Editing an antibody Fv against 11664_t:CDS:1

The site on 11664_t:CDS:1, a Glomeromycetes protein, posed a problem of mixed chemistry. Acidic, basic and amide side chains lay among hydrophobic ones, mostly on loops and helices, and a binder had to accommodate them all. All structures and binding outcomes here were computed predictions, not measurements.

Target sequence, possibly one domain of the protein: MAKPVEFVDAENLAELIKDPTKEPGKDYLVVDVRDDDYVCGHIPGAINIPSHTLADEVNKLIDNYGQVPEIFFHCALSQQRGPSSARVYSETLLQKDTKTSQKIQILRGGFVQWQEKYKDDPQLVEDYDKDAWEQMEYY

Starting Fv: VH: QVQLVQSGAEVKKPGASVKVSCKAFGYKLDYGLSHWVRQAPGQGLEWVGWITLDNDYTRYAQKFQGRVTMTRDTSISTAYMELSRLRSDDTAVYYCARDSDDDDIRGMAYWGQGTMVTVSS VL: DIQMTQSPSSVSASVGDRVTIACQASQSIRNSVNWYQQRPGKAPQLLIYKSSNLLSGVPSRFSGSGSGTDFTLTINSLQPEDFATYYCQQSYVLPRTFGGGTKLEIK

In silico complex, binder last:
Amino acid sequence: MAKPVEFVDAENLAELIKDPTKEPGKDYLVVDVRDDDYVCGHIPGAINIPSHTLADEVNKLIDNYGQVPEIFFHCALSQQRGPSSARVYSETLLQKDTKTSQKIQILRGGFVQWQEKYKDDPQLVEDYDKDAWEQMEYY
Amino acid sequence: QVQLVQSGAEVKKPGASVKVSCKAFGYKLDYGLSHWVRQAPGQGLEWVGWITLDNDYTRYAQKFQGRVTMTRDTSISTAYMELSRLRSDDTAVYYCARDSDDDDIRGMAYWGQGTMVTVSS
Amino acid sequence: DIQMTQSPSSVSASVGDRVTIACQASQSIRNSVNWYQQRPGKAPQLLIYKSSNLLSGVPSRFSGSGSGTDFTLTINSLQPEDFATYYCQQSYVLPRTFGGGTKLEIK
């Protein structure tokens, strides 16, 4: 049976990022699956794997990060690409018979709600374009 | 694949409110985007807004801001749109719509049958 | 808001004809255009996403092209069932906006 995939609130990830004892890529990993809408900011430490390329990239992702305790998938709103990508990852772990206790999670609200909440905190948003978001809501 | 079934036609007087329901059948019933789009008789399509089904995050077109409320009840797989302070130019067919479940497609692939709302004195 | 300007507003054509419908965005939307077909009395149906990608089950006589601000929908060898109204719609930003529609009538 594939590992469960659960939605989690933004505060859970924000606490991990702000914890000085936690390191991205070692203690947690954020996978941003936005494609042409990967613009105007992102979560610090996240890697970008556009959702349409994930099937080709997923074996490498598991090889590099399959033992990281917590992995978080998100897109713009985490309503389609995020959940789909997390499922592909979980099913591929099973297919490869990868032994891991990794917790596979979907960031509720995606980057749209993340930037809305955390746009003024440079520890939680990187490369943020405030003027762009004030003029248009990209999704 | 998702199927959307809407509530029946409504006739309202100016100043009243209307609440249209949209029941979903199929996969991904507890998350996804539920859009509402309207079409006045003989006119084009107009986006009213959307709601995210997992956490009820809403966005409305500016002209409806303050008059529209979108909600959902995930226990019965149903989204709702309520439009208040109705006026005659709100007469339209109201559609619910969902994005495709293929994550490469960002288009409204599933549509309800439409609900005619008539506002007349 | 991004304005989508669609032309012509109507066209009459014969079975077998090639028909082209244009849509112009008020600013660059890259390839983020969808095309819908709406038959009389029915809900719209998605035909094309991301400017040029046909949804599964859509006949190959339909094609889309364009990027930036100028987009087209082309129907090669028009069939009787293609009698409908066609809408472009941008999916780049909120609010989602539609073109004014093109009514295709068969002579």
């Amino acid at each position: 049976m594939a590992k469960p995939v659960e939605f989690v609130d933004a505060e859970n990830l924000a606490e991990l990022i702000k914890d000085p004892t936690k390191e991205p890529g070692k203690d947690y990993l954020v996978v941003d699956v936005r494609d042409d809408d990967y613009v105007c900011g992102h979560i610090p430490g996240a890697i970008n794997i556009p959702s349409h390329t994930l099937a080709d990239e997923v074996n490498k992702l598991i090889d590099n990060y399959g033992q990281v305790p917590e992995i978080f998938f998100h897109c713009a709103l985490s309503q389609q690409r995020g959940p789909s990508s997390a499922r592909v990852y979980s099913e591929t772990l099973l297919q490869k018979d990868t032994k891991t206790s990794q917790k596979i999670q979907i960031l509720r609200g995606g980057f749209v709600q993340w930037q809305e909440k955390y746009k003024d905190d440079p520890q939680l948003v990187e490369d943020y374009d405030k003027d762009a978001w004030e003029q248009m809501e990209y999704y | 694949q998702v199927q959307l079934v809407q509530s029946g036609a409504e006739v309202k007087k100016p100043g009243a409110s209307v609440k249209v329901s949209c029941k979903a059948f199929g996969y991904k019933l507890d998350y996804g985007l539920s859009h509402w789009v309207r079409q006045a008789p003989g006119q084009g399509l107009e986006w009213v807004g959307w709601i995210t089904l997992d956490n009820d995050y809403t966005r409305y077109a500016q002209k409806f801001q303050g008059r529209v409320t979108m909600t959902r009840d995930t226990s019965i797989s149903t989204a709702y749109m309520e439009l208040s302070r109705l006026r005659s130019d709100d007469t339209a067919v109201y559609y619910c719509a969902r994005d495709s479940d293929d994550d490469d497609i960002r288009g409204m692939a599933y549509w309800g049958q439409g609900t005619m709302v008539t506002v007349s004195s | 808001d991004i304005q989508m300007t669609q032309s012509p507003s109507s066209v009459s054509a014969s079975v077998g004809d090639r028909v082209t419908i244009a849509c112009q965005a008020s600013q660059s939307i890259r390839n983020s255009v969808n095309w819908y077909q709406q038959r009389p009395g029915k809900a719209p149906q998605l035909l094309i996403y991301k400017s040029s990608n046909l949804l599964s089950g859509v006949p190959s006589r339909f094609s889309g092209s364009g990027s930036g601000t100028d987009f087209t929908l082309t129907i090669n060898s028009l069939q009787p069932e293609d009698f409908a109204t066609y809408y472009c719609q941008q999916s780049y930003v909120l609010p989602r906006t539609f073109g004014g529609g093109t009514k295709l009538e068969i002579k």

Binder residues are marked heavy or light and numbered sequentially along each chain, not by an antibody scheme.

1. Summary for heavy p.Tyr57Asn, in CDR-H2: a predicted setback against the starting design. The tyrosine had rested against target Leu77, Val112, Gln113 and Glu116 and hydrogen-bonded to Glu116. Asparagine reached only target Gln113, and heavy Tyr31 also lost contacts. The short amide probably could not span this partly hydrophobic patch.

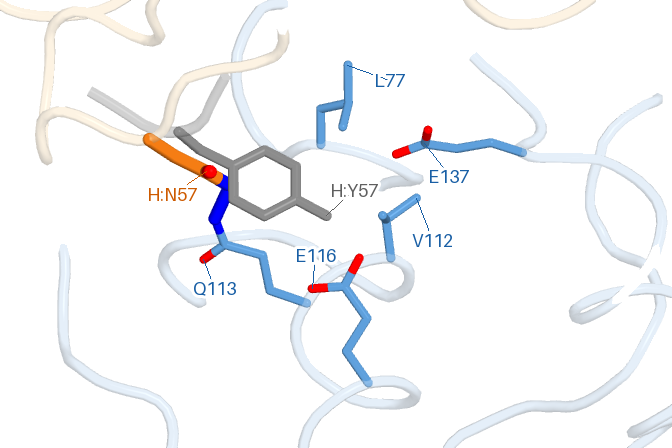
Heavy p.Tyr57Asn, with the old side chain in gray, the new in orange, and target Leu77, Val112, Gln113, Glu116 and Glu137 in blue. The close-ups each come from a single predicted structure, whose polar contacts are dashed; the text goes by what most predictions agree on, which may be fewer bonds.

2. The sequence containing light p.Arg30Lys, in CDR-L1, was predicted to bind about as tightly as the start. Arginine had hydrogen-bonded to the backbone of target Asp36, which lysine only grazed. That bond appeared dispensable, but the edit was not kept.

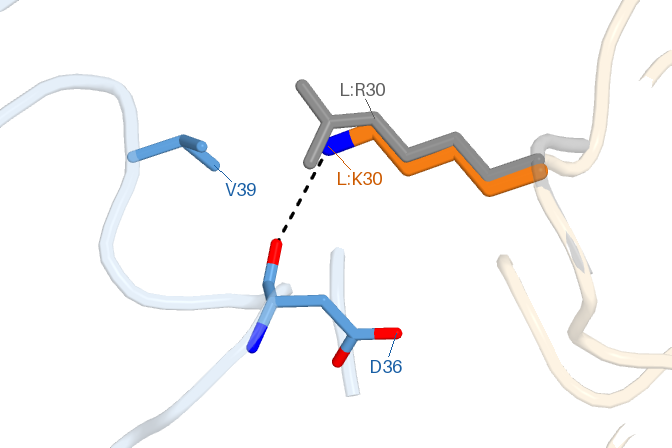
Light p.Arg30Lys with target Asp36 and Val39.

3. The heavy p.Asp101Asn mutant, in CDR-H3, looked like a wash in the prediction. Both side chains merely brushed target Gln80, and neighboring heavy Asp102 lost its backbone hydrogen bond to that residue. The charge here seemed to matter little.

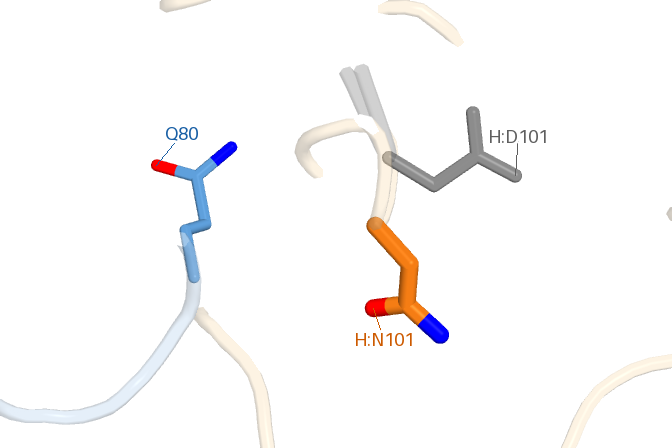
Heavy p.Asp101Asn with target Gln80.

4. The heavy p.Tyr31Gly substitution, in CDR-H1, reduced predicted affinity. Tyrosine had packed against target Phe7, Gln79 and Pro83 and hydrogen-bonded to target Arg87, whereas glycine kept just a trace of the Gln79 contact. Heavy Ile105 also lost a backbone bond to target Gln80. A new salt bridge between light Lys50 and target Asp35 evidently did not compensate.

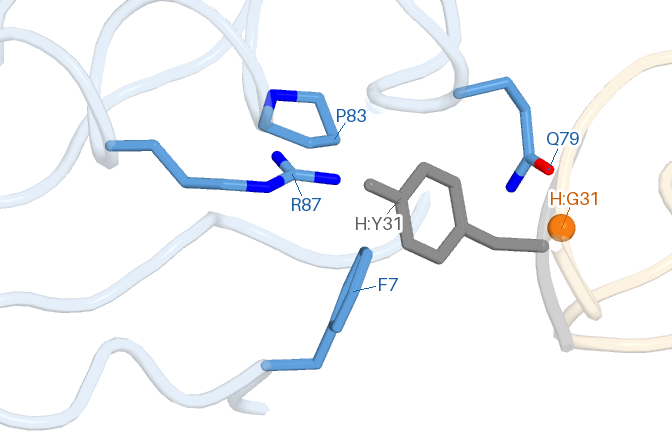
Heavy p.Tyr31Gly with target Phe7, Gln79, Pro83 and Arg87.

5. The modeled complex suggested that heavy p.Gly32Pro, in CDR-H1, loosened binding greatly. Glycine's backbone hydrogen bond to target Gln79 disappeared, along with contacts made by heavy Leu33, Asp54 and Asp102. Proline adds bulk and restricts the backbone, so the loop probably could no longer settle against the target.

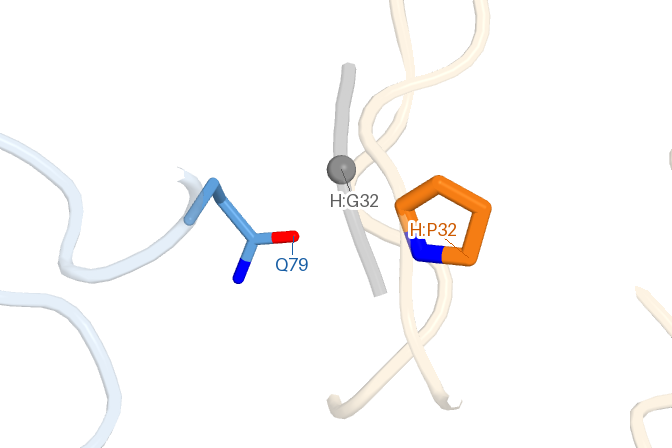
Heavy p.Gly32Pro with target Gln79.

6. Heavy p.Asp54Ser, in CDR-H2, was predicted to weaken binding sharply. Serine preserved the packing against target Phe7 and the hydrogen bond to target Gln79, but the salt bridge to target Arg108 gave way to a backbone hydrogen bond. Elsewhere, heavy Arg106 and light Arg30 lost their bonds to target Asp36. The missing charge opposite target Arg108 was the likeliest cause.

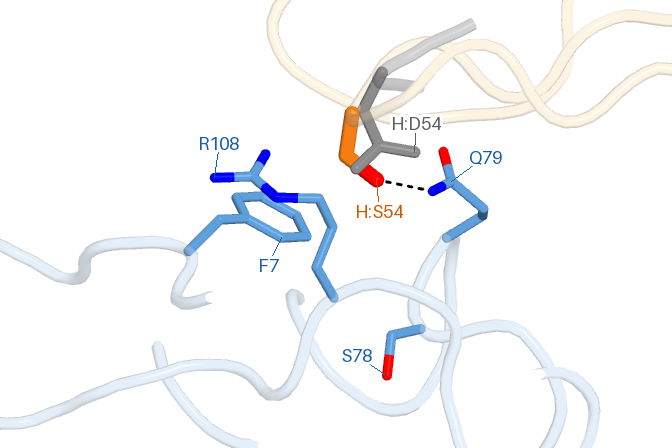
Heavy p.Asp54Ser with target Phe7, Ser78, Gln79 and Arg108.

7. Summary for heavy p.Asp54Arg: a large predicted setback. The variant could not be placed reliably, so its contacts were unknown. A long, positive side chain in place of the partner of target Arg108 would plausibly bring both repulsion and crowding.

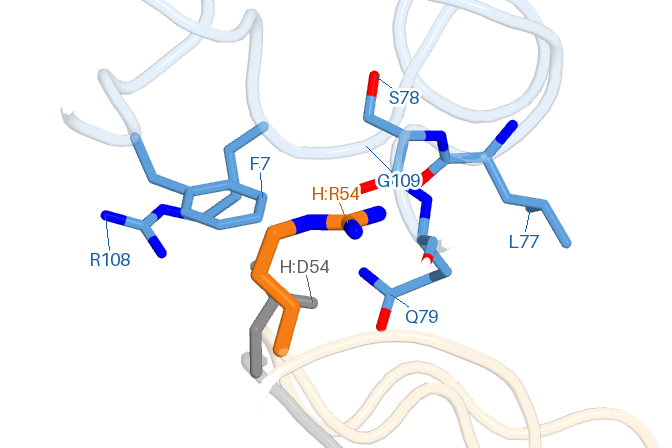
Heavy p.Asp54Arg laid onto the earlier design's pose, with target residues including Phe7, Gln79 and Arg108.

8. The sequence containing heavy p.Gly32Val was predicted to bind far more loosely. No trustworthy arrangement emerged to show what became of the backbone bond to target Gln79. Together with proline, valine suggested that this position needed glycine's small size or backbone freedom. The starting Fv remained the best design so far.

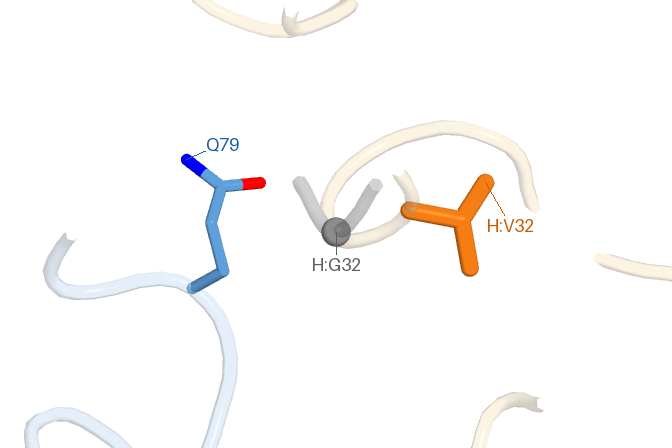
Heavy p.Gly32Val with target Gln79.

9. The heavy p.Asp104Glu mutant, in CDR-H3, looked like an improvement in the prediction. Aspartate had scarcely reached target His52, while glutamate lay against it. The extra methylene probably supplied reach without altering charge. The gain came despite losing the salt bridge from heavy Arg106 to target Asp36 and the backbone bond from light Leu94 to target Glu137. This edit was carried forward.

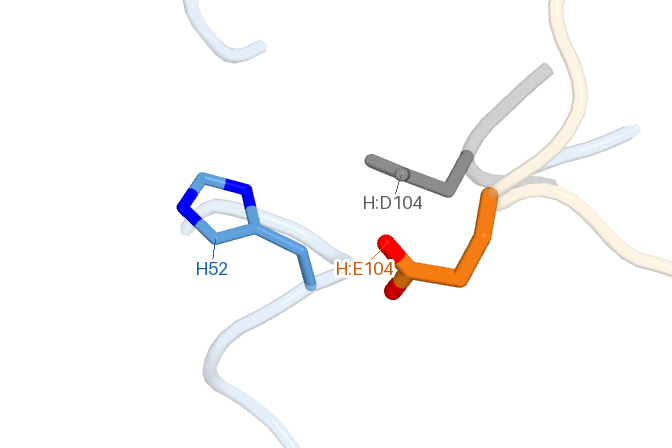
Heavy p.Asp104Glu with target His52.

10. The heavy p.Tyr57Val substitution greatly reduced predicted affinity relative to the new best design so far. Valine only skimmed target Gln113, giving up the packing on target Leu77, Val112 and Glu116 and the hydrogen bond to the last. As with asparagine, inadequate reach seemed responsible, and hydrophobic character alone was no substitute.

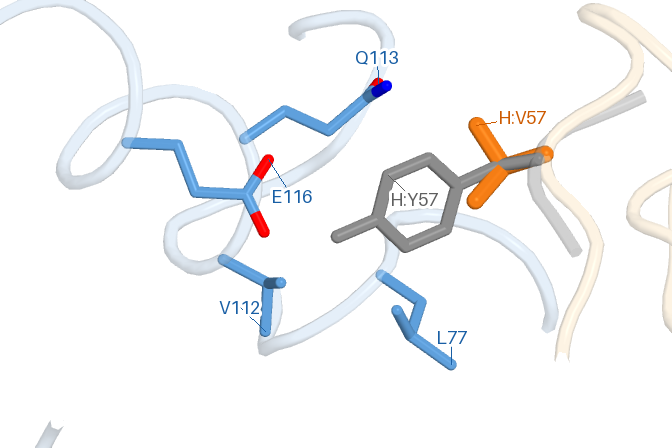
Heavy p.Tyr57Val with target Leu77, Val112, Gln113 and Glu116.

11. The modeled complex suggested that heavy p.Tyr31Leu loosened binding. Leucine still met target Phe7, Gln79 and Pro83 but could not hydrogen-bond to target Arg87. Heavy Asp54 lost its packing on target Phe7, although contacts with target Asp36, Glu137 and Tyr138 returned elsewhere. Tyrosine's flat ring or its hydroxyl apparently offered something that aliphatic packing did not.

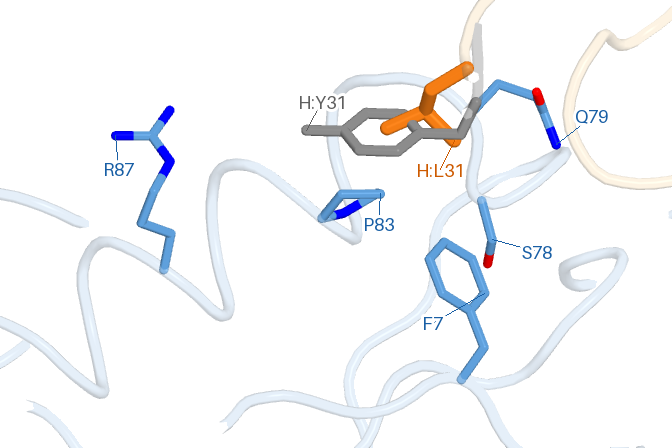
Heavy p.Tyr31Leu with target Phe7, Ser78, Gln79, Pro83 and Arg87.

12. Heavy p.Asp54Tyr was predicted to weaken binding severely. Aspartate had sat against target Phe7 and Arg108, forming a salt bridge with the latter. The variant's placement was too uncertain to interpret. Small, basic and aromatic replacements had now all fared badly, which pointed to the negative charge they all lacked.

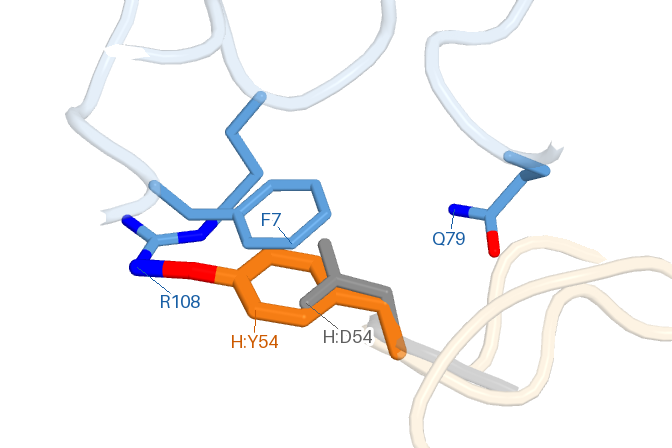
Heavy p.Asp54Tyr with target Phe7, Gln79 and Arg108.

13. Summary for heavy p.Tyr31Val: a predicted setback. Valine retained target Gln79 but lost target Phe7, Pro83 and Arg87. Contacts gained elsewhere with target Asp36, Met136 and Tyr138 seemingly could not offset this, again suggesting a preference for the full tyrosine side chain.

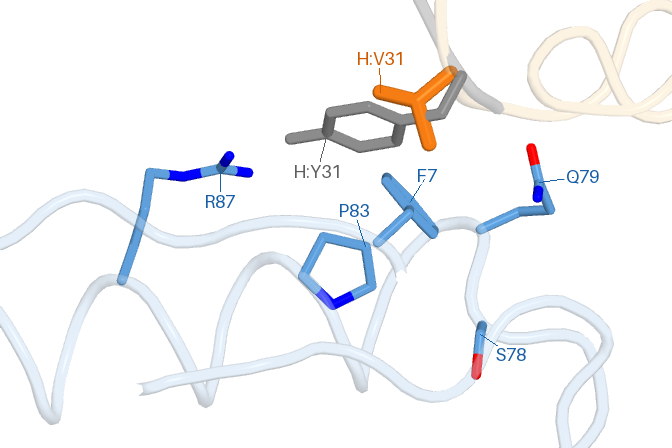
Heavy p.Tyr31Val with target Phe7, Ser78, Gln79, Pro83 and Arg87.

14. The sequence containing light p.Arg30Gln was predicted to bind with roughly unchanged tightness. The hydrogen bond to the backbone of target Asp36 faded to a glancing contact, while light Tyr92 gained packing on target Tyr138 and light Leu94 regained its backbone bond to target Glu137. Even the positive charge seemed optional here. The edit was not kept.

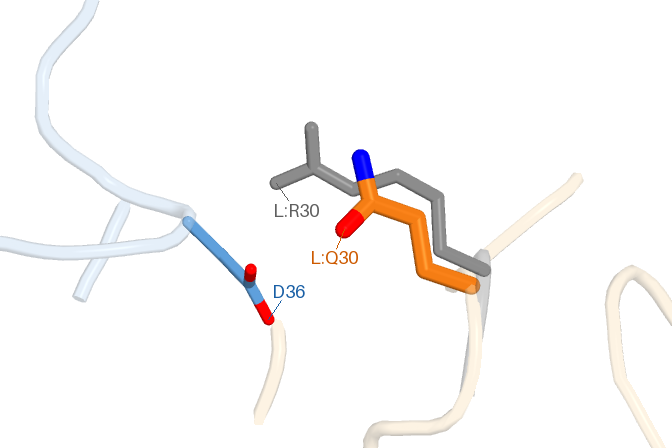
Light p.Arg30Gln with target Asp36.

15. The heavy p.Asp103Pro mutant, in CDR-H3, looked like a predicted improvement on the best design so far. Proline lay against target Gln80, Arg81 and Ser84 just as aspartate had, so the local contacts did not explain the gain. Proline may have steadied the loop in a suitable shape, and light Arg30 also gained a salt bridge to target Asp36. The edit was carried forward alongside heavy p.Asp104Glu.

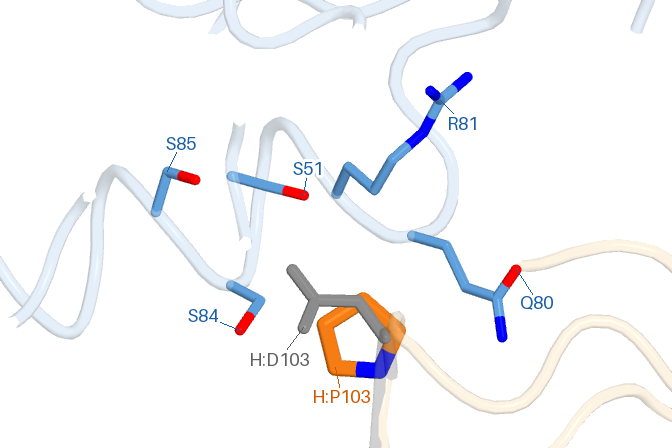
Heavy p.Asp103Pro with target Ser51, Gln80, Arg81, Ser84 and Ser85.

16. The light p.Ser91Asn substitution, in CDR-L3, was about neutral for predicted affinity. Serine had made marginal contact with target Tyr139, and asparagine found no consistent partner. The salt bridge from light Arg30 to target Asp36 vanished at no evident cost, suggesting that it contributed little. The edit was not kept.

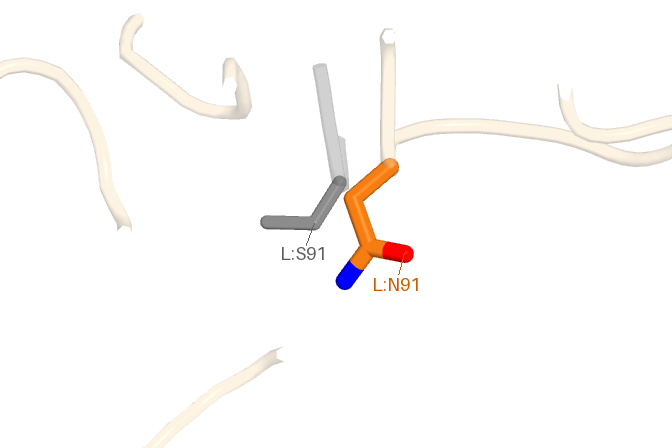
Light p.Ser91Asn, with no target residue near enough to be drawn.

The best design overall combined heavy p.Asp103Pro and heavy p.Asp104Glu. It was predicted to bind better than the start, with moderate confidence in its modeled interface.

Final Fv: VH: QVQLVQSGAEVKKPGASVKVSCKAFGYKLDYGLSHWVRQAPGQGLEWVGWITLDNDYTRYAQKFQGRVTMTRDTSISTAYMELSRLRSDDTAVYYCARDSDDPEIRGMAYWGQGTMVTVSS VL: DIQMTQSPSSVSASVGDRVTIACQASQSIRNSVNWYQQRPGKAPQLLIYKSSNLLSGVPSRFSGSGSGTDFTLTINSLQPEDFATYYCQQSYVLPRTFGGGTKLEIK

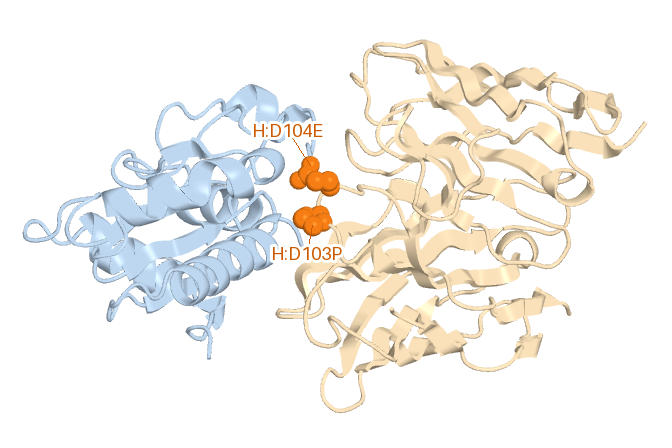
The whole final complex, with the target in pale blue, the binder in pale orange and the side chains that differ from the start as orange spheres.

The predictions favored a binder anchored by CDR-H1 and CDR-H2. They called for aspartate at heavy 54 opposite target Arg108, glycine at heavy 32 against target Gln79, and tyrosine at heavy 57 across the patch around target Leu77 and Glu116. Tyrosine was also preferred at heavy 31, over target Phe7 and Pro83, although its bond to target Arg87 was absent from the final model and may not have been the reason.

The predicted gains lay in CDR-H3, with proline at heavy 103 against target Gln80, Arg81 and Ser84, and glutamate at heavy 104 reaching target His52. Light 30, light 91 and heavy 101 tolerated the polar replacements tried, without benefit. The predictions argued against shrinking either tyrosine, adding bulk at heavy 32, or removing the negative charge at heavy 54.